Target, an SRPBCC domain-containing protein from Streptomyces: MPEDTLQPHGFTVHRTYPATTQEVFDAFLAVYGPQPEEWVLESQLDLRPGGRWWLRFAPPGVEPFTEDRRLTVVDPPGLLRYTARIDAPGNPAYETDVTLELTATPDGQTRLALTQTGFPDSELARIFEENWPGVLELAAQRLA

Starting binder, a nanobody numbered sequentially along its chain: EVQLVESGGGLVQAGGSLRLSCVASGISSSMNFMAWYRQPPGNERDWVATIMFRRLYYADSVKGRFTVSRDNAKNTLYLQMNSLEPEDTATYYCWDFLMYIWGQGTLVTVSS

Folding the sequences together gives this model.
């Protein structure tokens, strides 16, 4: 048997954008703007190492819950790392690590790689892996 | 682009059943952050059911009669509606609240 029994569940997703790394970095931070008709009630960001990115969500018919992110690396435009503690109804709270990497290509586009690890089980990891492409498409729509 | 299209509405007698479908097209959605709403004639939109992560949530008025399910291979969310009452008459909408996308709705009319 392989010796990787302690590896946390996780994934990496990729996307290329026709925009600069700084534009993509800013668009990523903007995807969770609070609105009364949407499930994101609050998005409070202190963009610095050790800063907080506190999010409050109110899904339809579900009690509000929070995602409390602590920024561990802030190196715009190419790198953002944070821990994300998720305390949602119906699940024990869990904490994941997110790394966002942006690389400029020679033709002026940006390659995005987003890695998230630390999920308590593979089903939660799969759910987030399946949902990130939609979030990254929201970022693309903000760039257009 | 991402679109949601509901179908399966129609006229049904009280006590009957219908199954609504909500098909997603465009960039793939996992159907993990979705809700059903309904808008009765002349009234505001009411929440019906939510799927979030691994959990299903239902409004008290439909609990035990309505069931949400999904088929990820077909990018389809279903609402099975049993024991229909005239008060269930409404246009039914699916809502992808991760992507902020509403469907255009499908009309359900329940006659007494």
């Amino acid at each position: 048997m392989p010796e990787d029994t302690l590896q946390p569940h996780g994934f990496t997703v990729h996307r290329t954008y026709p925009a600069t790394t700084q534009e993509v970095f800013d668009a990523f931070l903007a995807v969770y703007g609070p609105q009364p008709e949407e499930w994101v009630l609050e998005s409070q960001l202190d963009l610095r190492p050790g800063g907080r990115w506190w999010l409050r969500f109110a899904p339809p018919g579900v009690e509000p819950f929070t995602e409390d992110r602590r920024l561990t690396v802030v190196d715009p435009p190419g790198l953002l790392r944070y821990t994300a503690r998720i305390d949602a109804p119906g699940n024990p709270a869990y904490e994941t690590d997110v790394t966002l990497e942006l690389t400029a290509t020679p033709d002026g586009q940006t390659r995005l790689a987003l890695t998230q690890t630390g999920f308590p089980d593979s089903e939660l990891a799969r759910i987030f892996e399946e949902n990130w492409p939609g979030v990254l498409e929201l970022a693309a729509q903000r760039l257009a | 682009e991402v679109q949601l299209v509901e179908s399966g509405g129609g006229l049904v007698q009280a006590g009957g059943s219908l199954r609504l479908s909500c098909v997603a097209s465009g960039i793939s959605s996992s159907m993990n952050f979705m809700a059903w709403y309904r808008q009765p004639p002349g009234n505001e939109r009411d929440w019906v059911a939510t799927i979030m992560f691994r959990r299903l949530y239902y409004a008290d008025s439909v609990k035990g009669r309505f069931t949400v399910s999904r088929d990820n291979a077909k990018n389809t969310l279903y609402l099975q509606m049993n024991s229909l009452e005239p008060e269930d008459t409404a246009t039914y909408y699916c809502w992808d609240f991760l992507m902020y996308i509403w469907g255009q709705g499908t009309l359900v009319t329940v006659s007494s």

The site combines a helical surface, running from target Glu123 to Leu138, with nearby Trp39, Phe65 and the Pro59–Val62 loop. The nanobody's CDR1 and CDR3 reach the helical surface, its framework rests on target Pro60, and CDR2 spans the loop and the helical region. All structures and binding effects described here come from computation, not experiment. Each mutant is built on and compared with the reference, the best design so far.

The predicted effect of Arg55Asn/Tyr100Asp on binding is negligible. In CDR2, Asn55 trades packing on target Gly90 for a hydrogen bond to the backbone of target Pro89. In CDR3, Asp100 gives up the tyrosine's contacts with target Trp39 and Leu138. New contacts from binder Phe53 and Arg54 may compensate.

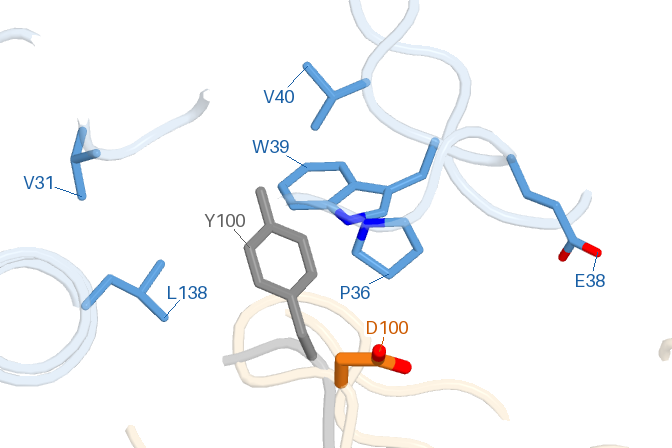
Tyr100Asp near target Trp39 and Leu138, with the old side chain gray, the new one orange and target residues blue. Only one of the repeated predictions is pictured each time, with dashes for its possible hydrogen bonds; the text goes by what most predictions agree on, which may be fewer bonds.

With Leu98Ile/Met99Phe, the binder is predicted to hold the target less tightly. In CDR3, Ile98 leaves target Asn131 and Val135 for Trp39, while Phe99 keeps the methionine's partners, target Gly134 and Glu137, and adds Leu138. Branching and a rigid ring may fit the helix less well.

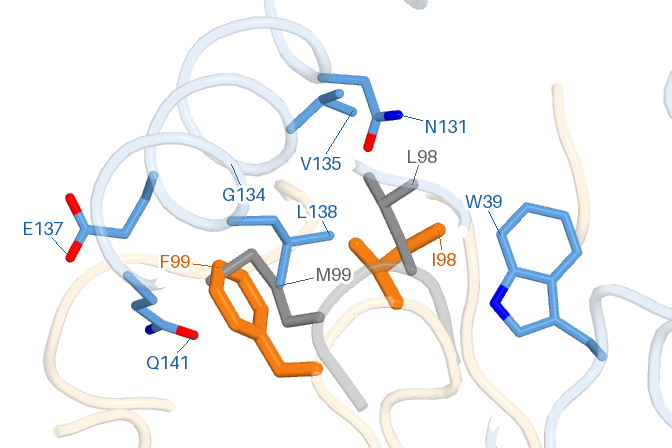
Leu98Ile/Met99Phe with target Trp39, Asn131, Val135 and Leu138.

With Ser30His/Ala35Ile in place, the modelled target is engaged worse than by the reference. In CDR1, His30 hydrogen-bonds to the backbone of target Glu130 instead of to Asn131. Ile35 still touches target Pro60, but binder Tyr37 and Phe97 no longer do, suggesting that its bulk displaces them.

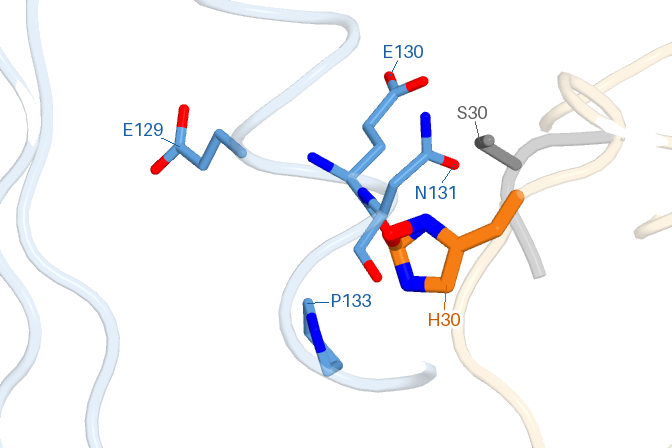
Ser30His beside target Glu130 and Asn131.

Next is Ala35Ser/Arg54Gln, which greatly diminishes predicted binding. Ser35 stays against target Pro60. Arg54 formed a salt bridge with target Asp121 and lay along Glu123 and Ile127, whereas the shorter, neutral glutamine only grazes Glu123. Losing a positive charge at this acidic patch is the likelier cause.

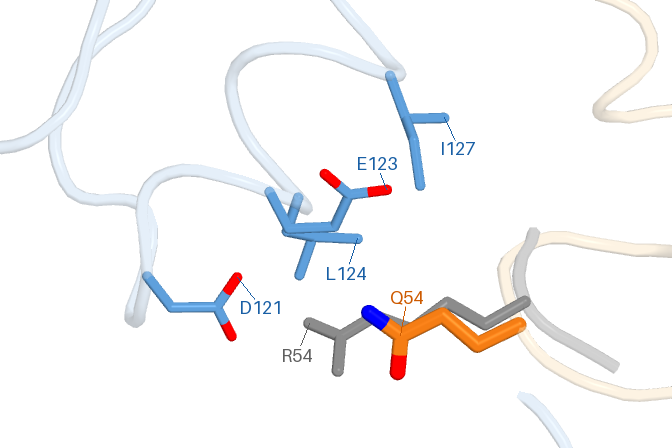
Arg54Gln with target Asp121, Glu123 and Ile127.

The computed effect of Arg54Pro/Tyr57Val is unfavorable. Proline cannot replace the salt bridge and finds no lasting partner. Val57, also in CDR2, only brushes target Gly61 and Val62, where tyrosine packed against Val62. Either loss could matter.

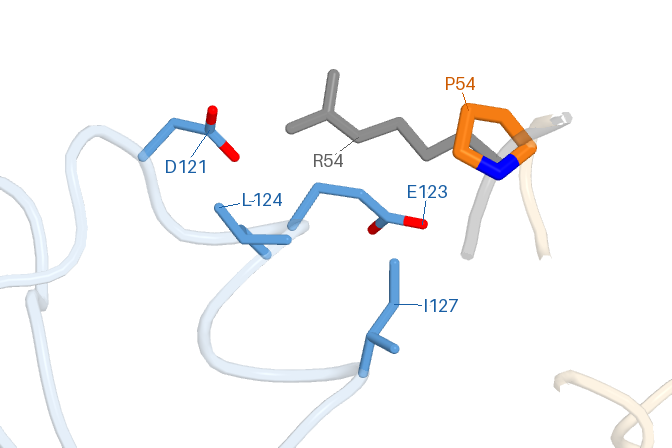
Arg54Pro with target Asp121, Glu123 and Ile127.

With Arg55Ser/Phe97Lys, the binder is expected to bind less tightly. Ser55 leaves target Gly90 and scarcely reaches Asn91. In CDR3, Phe97 lay against target Trp39, Pro59 and Pro60 and made a backbone hydrogen bond to Trp39; lysine retains only the Trp39 packing. This cluster of rings probably prefers an aromatic partner to a charge.

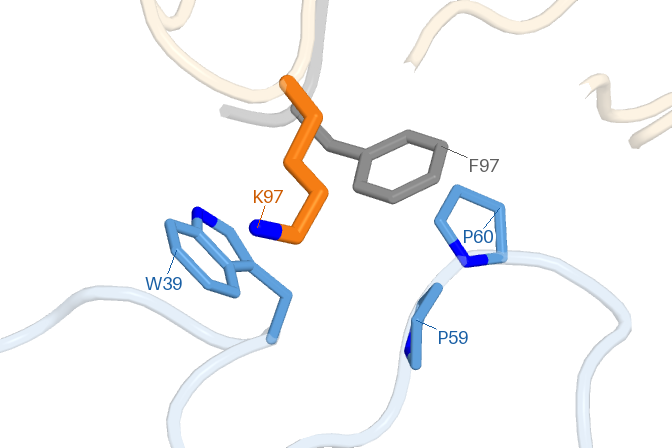
Phe97Lys with target Trp39, Pro59 and Pro60.

With Thr50Ser/Met99Ala, predicted engagement is far worse than for the reference. The complex cannot be modelled reliably, so the new contacts are unknown. In the reference, Thr50 of CDR2 hydrogen-bonds to the backbone of target Pro60 and packs against Val62, while Met99 covers target Gly134 and Glu137. Both mutations remove nonpolar surface, a plausible cost.

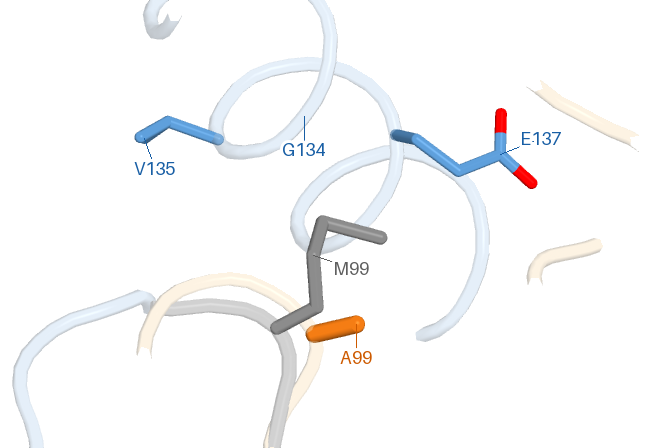
Met99Ala laid onto the reference pose, with target Gly134, Val135 and Glu137.

Thr50Met/Phe53Ala sharply diminishes computed binding. Methionine lacks the hydroxyl that can bond to target Pro60 and makes only glancing contact with Val62. Ala53 abandons the ring's contacts with target Phe65 and Phe128 and just reaches Ile127. This mutant alone cannot apportion the loss.

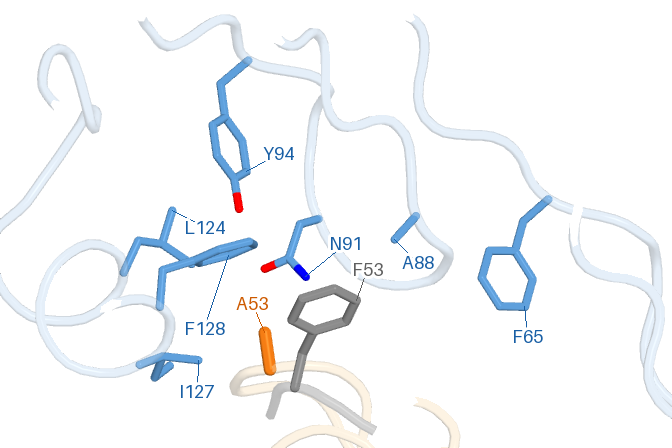
Phe53Ala with target Phe65, Ile127 and Phe128.

The predicted effect of Phe33Leu/Met52Leu is favorable, and this mutant becomes the reference. Leu33 in CDR1 touches target Trp39 and Asn131 more lightly than phenylalanine did, while Leu52 in CDR2 preserves packing on target Pro59 and Phe65. The gains lie elsewhere: binder Phe53 reaches target Ile127, Arg54 adds a salt bridge to Glu123, and Tyr57 bonds to the Pro89 backbone. Binder Arg70 also no longer sits near the like charge of target Arg126. The two leucines together may let the nanobody seat better.

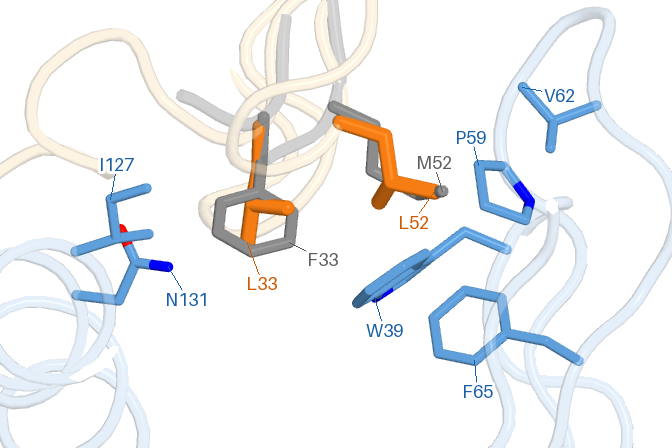
Phe33Leu/Met52Leu with target Trp39, Pro59, Phe65 and Asn131.

With Ser30Tyr/Asn32Ser, the binder is predicted to bind about as tightly. Tyr30 loses the serine's hold on target Glu130. Ser32, also in CDR1, keeps a hydrogen bond to target Asn131 but drops the contacts with Ile127 and Glu130. A small polar residue at 32 apparently suffices.

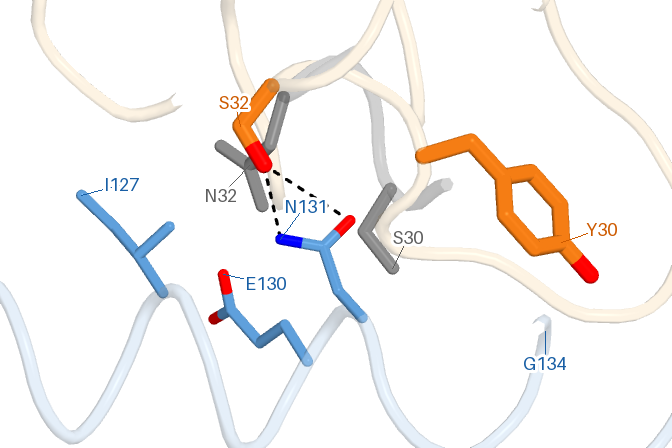
Ser30Tyr/Asn32Ser with target Ile127, Glu130 and Asn131.

With Phe53Ala/Tyr100Lys in place, the modelled target is engaged about as well as by the reference. Ala53 retains target Ile127 but loses Phe128, while Lys100 turns packing against target Glu37 into a salt bridge. The charge pair may offset the missing ring. The result also casts suspicion on Thr50Met in the earlier Phe53Ala mutant, although the background differs.

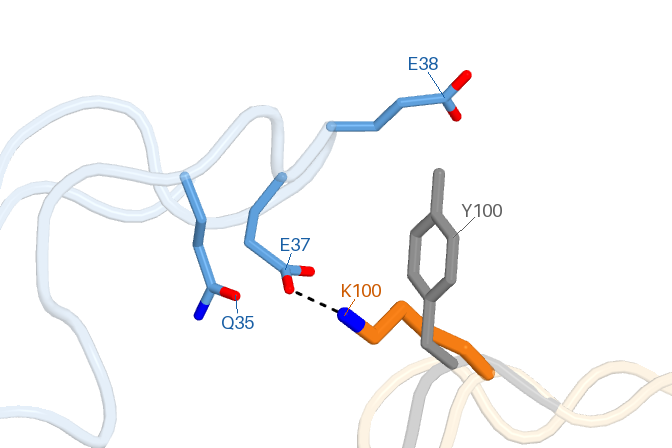
Tyr100Lys beside target Glu37 and Glu38.

Leu52Pro/Arg54Val severely diminishes predicted binding, and no dependable pose emerges. Leu52 had packed on target Pro59 and Phe65, and Arg54 had paired with target Asp121 and Glu123. Valine cannot form those salt bridges, and proline may distort CDR2.

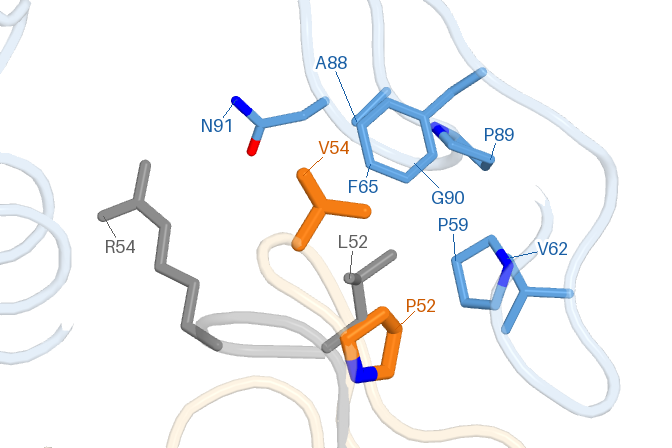
Leu52Pro/Arg54Val laid onto the reference pose, with target Pro59, Phe65 and Asn91.

The computed effect of Leu52Ile/Met99Leu is unfavorable. Ile52 keeps target Pro59 and Phe65, and Leu99 keeps target Glu137 and Leu138 but loses Gly134. An unbranched methionine may lie more closely over that glycine, though so small a change in contacts explains little.

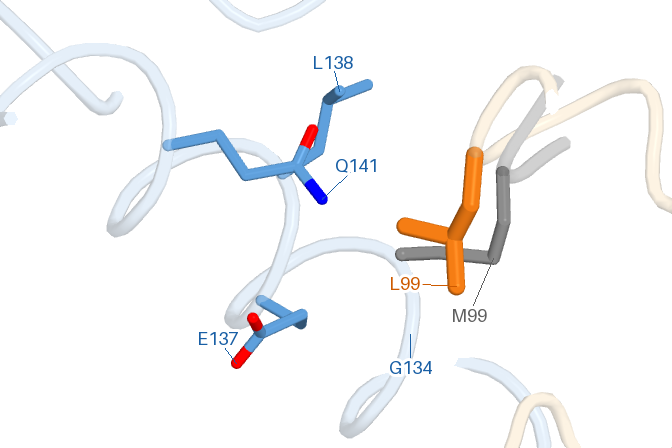
Met99Leu with target Gly134, Glu137 and Leu138.

With Asn32Met/Phe53Tyr, the binder is expected to bind far less tightly. Met32 packs on target Ile127 and Asn131 but forfeits the hydrogen bonds to Glu130 and Asn131. Tyr53 keeps target Phe128 and exchanges Ile127 for Ile86 and Ala88. Binder Ala35 and Tyr37 both lose target Pro60, suggesting a shift of the whole interface.

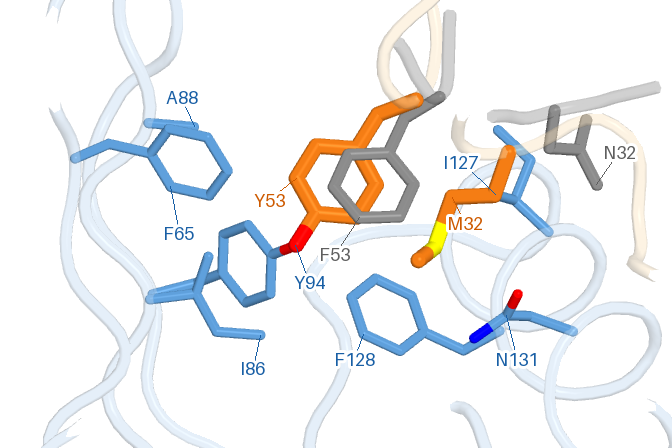
Asn32Met/Phe53Tyr with target Ile86, Ala88, Phe128 and Asn131.

With Asn32Ile/Leu98Ala, predicted engagement is far worse than for the reference. Ile32 likewise replaces hydrogen bonds with packing, and the same Pro60 contacts disappear. Ala98 hardly reaches target Leu138, where leucine covered Gly134, Val135 and Leu138. Since serine was tolerated at 32, polarity there seems important, though the vacated helix surface may also contribute.

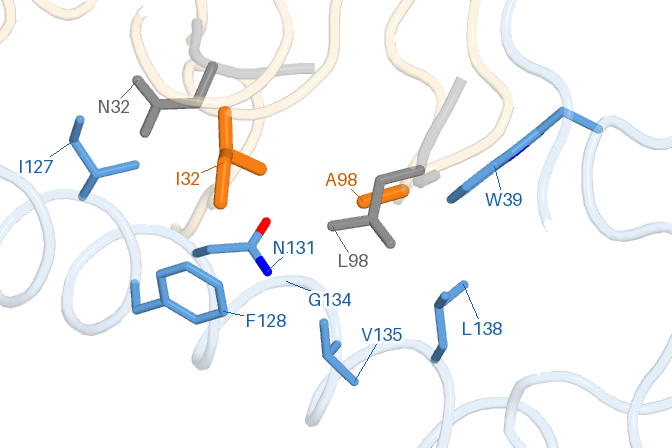
Asn32Ile/Leu98Ala with target Ile127, Asn131, Val135 and Leu138.

Ser28Gly/Arg55Asn enhances predicted binding and becomes the reference. Neither new residue makes much contact: Gly28 in CDR1 skims target Pro133 and Gly134, much as serine skimmed Gly134, and Asn55 loosens the packing on target Gly90. Binder Asn32 gains a hydrogen bond to the backbone of target Ile127 and Phe53 gains target Phe65, although binder Ile27 and Asn72 lose their helix contacts. Glycine may let CDR1 settle differently, but its role is not isolated.

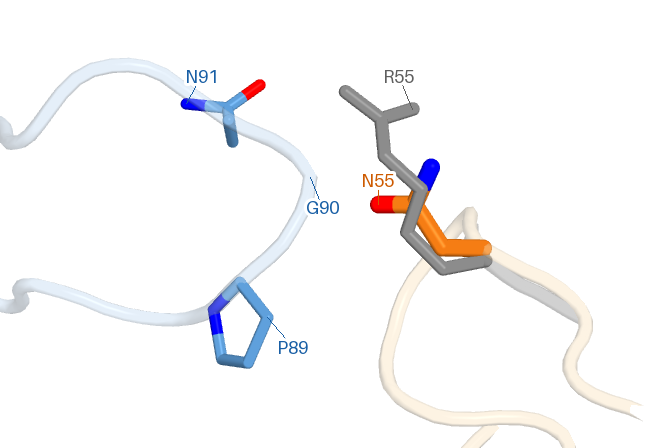
Arg55Asn beside target Pro89, Gly90 and Asn91.

The predicted effect of Leu33Trp/Ala35Met is strongly unfavorable. Trp33 keeps target Trp39 and trades Asn131 for Phe57, Pro59 and Phe65, while Met35 adds target Pro59 to Pro60. However, binder Ser30 and Asn32 lose their hydrogen bonds to target Asn131, and Asn32 its bond to Glu130. The added bulk probably pries CDR1 from the helix.

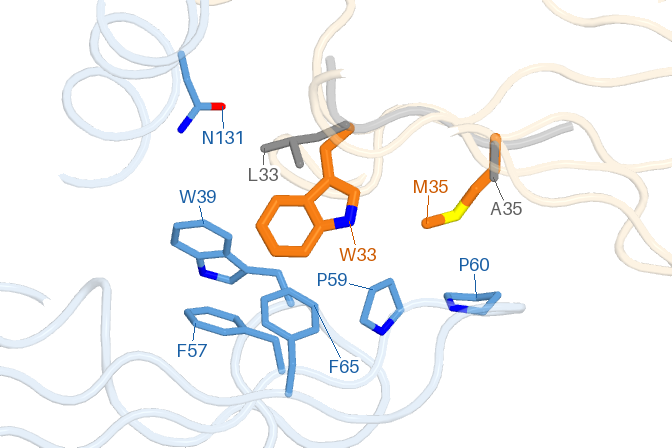
Leu33Trp/Ala35Met with target Trp39, Phe57, Pro59, Pro60 and Phe65.

The best design overall carries Ser28Gly/Phe33Leu/Met52Leu/Arg55Asn. It has a confidently modelled interface and is predicted to bind far better than the starting nanobody.

Final binder: EVQLVESGGGLVQAGGSLRLSCVASGIGSSMNLMAWYRQPPGNERDWVATILFRNLYYADSVKGRFTVSRDNAKNTLYLQMNSLEPEDTATYYCWDFLMYIWGQGTLVTVSS

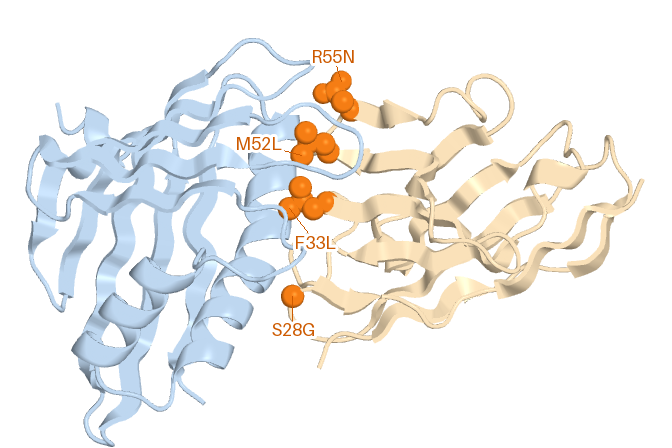
The final complex, with the target pale blue, the binder pale orange and side chains that differ from the start as orange spheres.

The predictions favor a close, uncrowded fit around the target's Pro59–Val62 loop, with the caveat that every mutation was tested in a pair. On the binder, this means a small Ala35, leucines at 33 and 52, an aromatic Phe97 against target Trp39 and the prolines, and Thr50 to supply both a hydrogen bond and packing. Along the helical surface, they favor Arg54 opposite target Asp121 and Glu123, a small polar residue at 32 for target Asn131, and Leu98 and Met99 over target Gly134 to Leu138. Gly28 and Asn55 are favored together, and Phe53 and Tyr57 add packing, while positions 30 and 100 appear more permissive.

The changes to avoid, by these predictions, are added bulk at 33 and 35, hydrophobic residues at 32, loss of the charge at 54, and replacement of Thr50, Phe97, Leu98 or Met99. Extra packing at one position seems to be worth little when it costs the surrounding residues their hold on the target.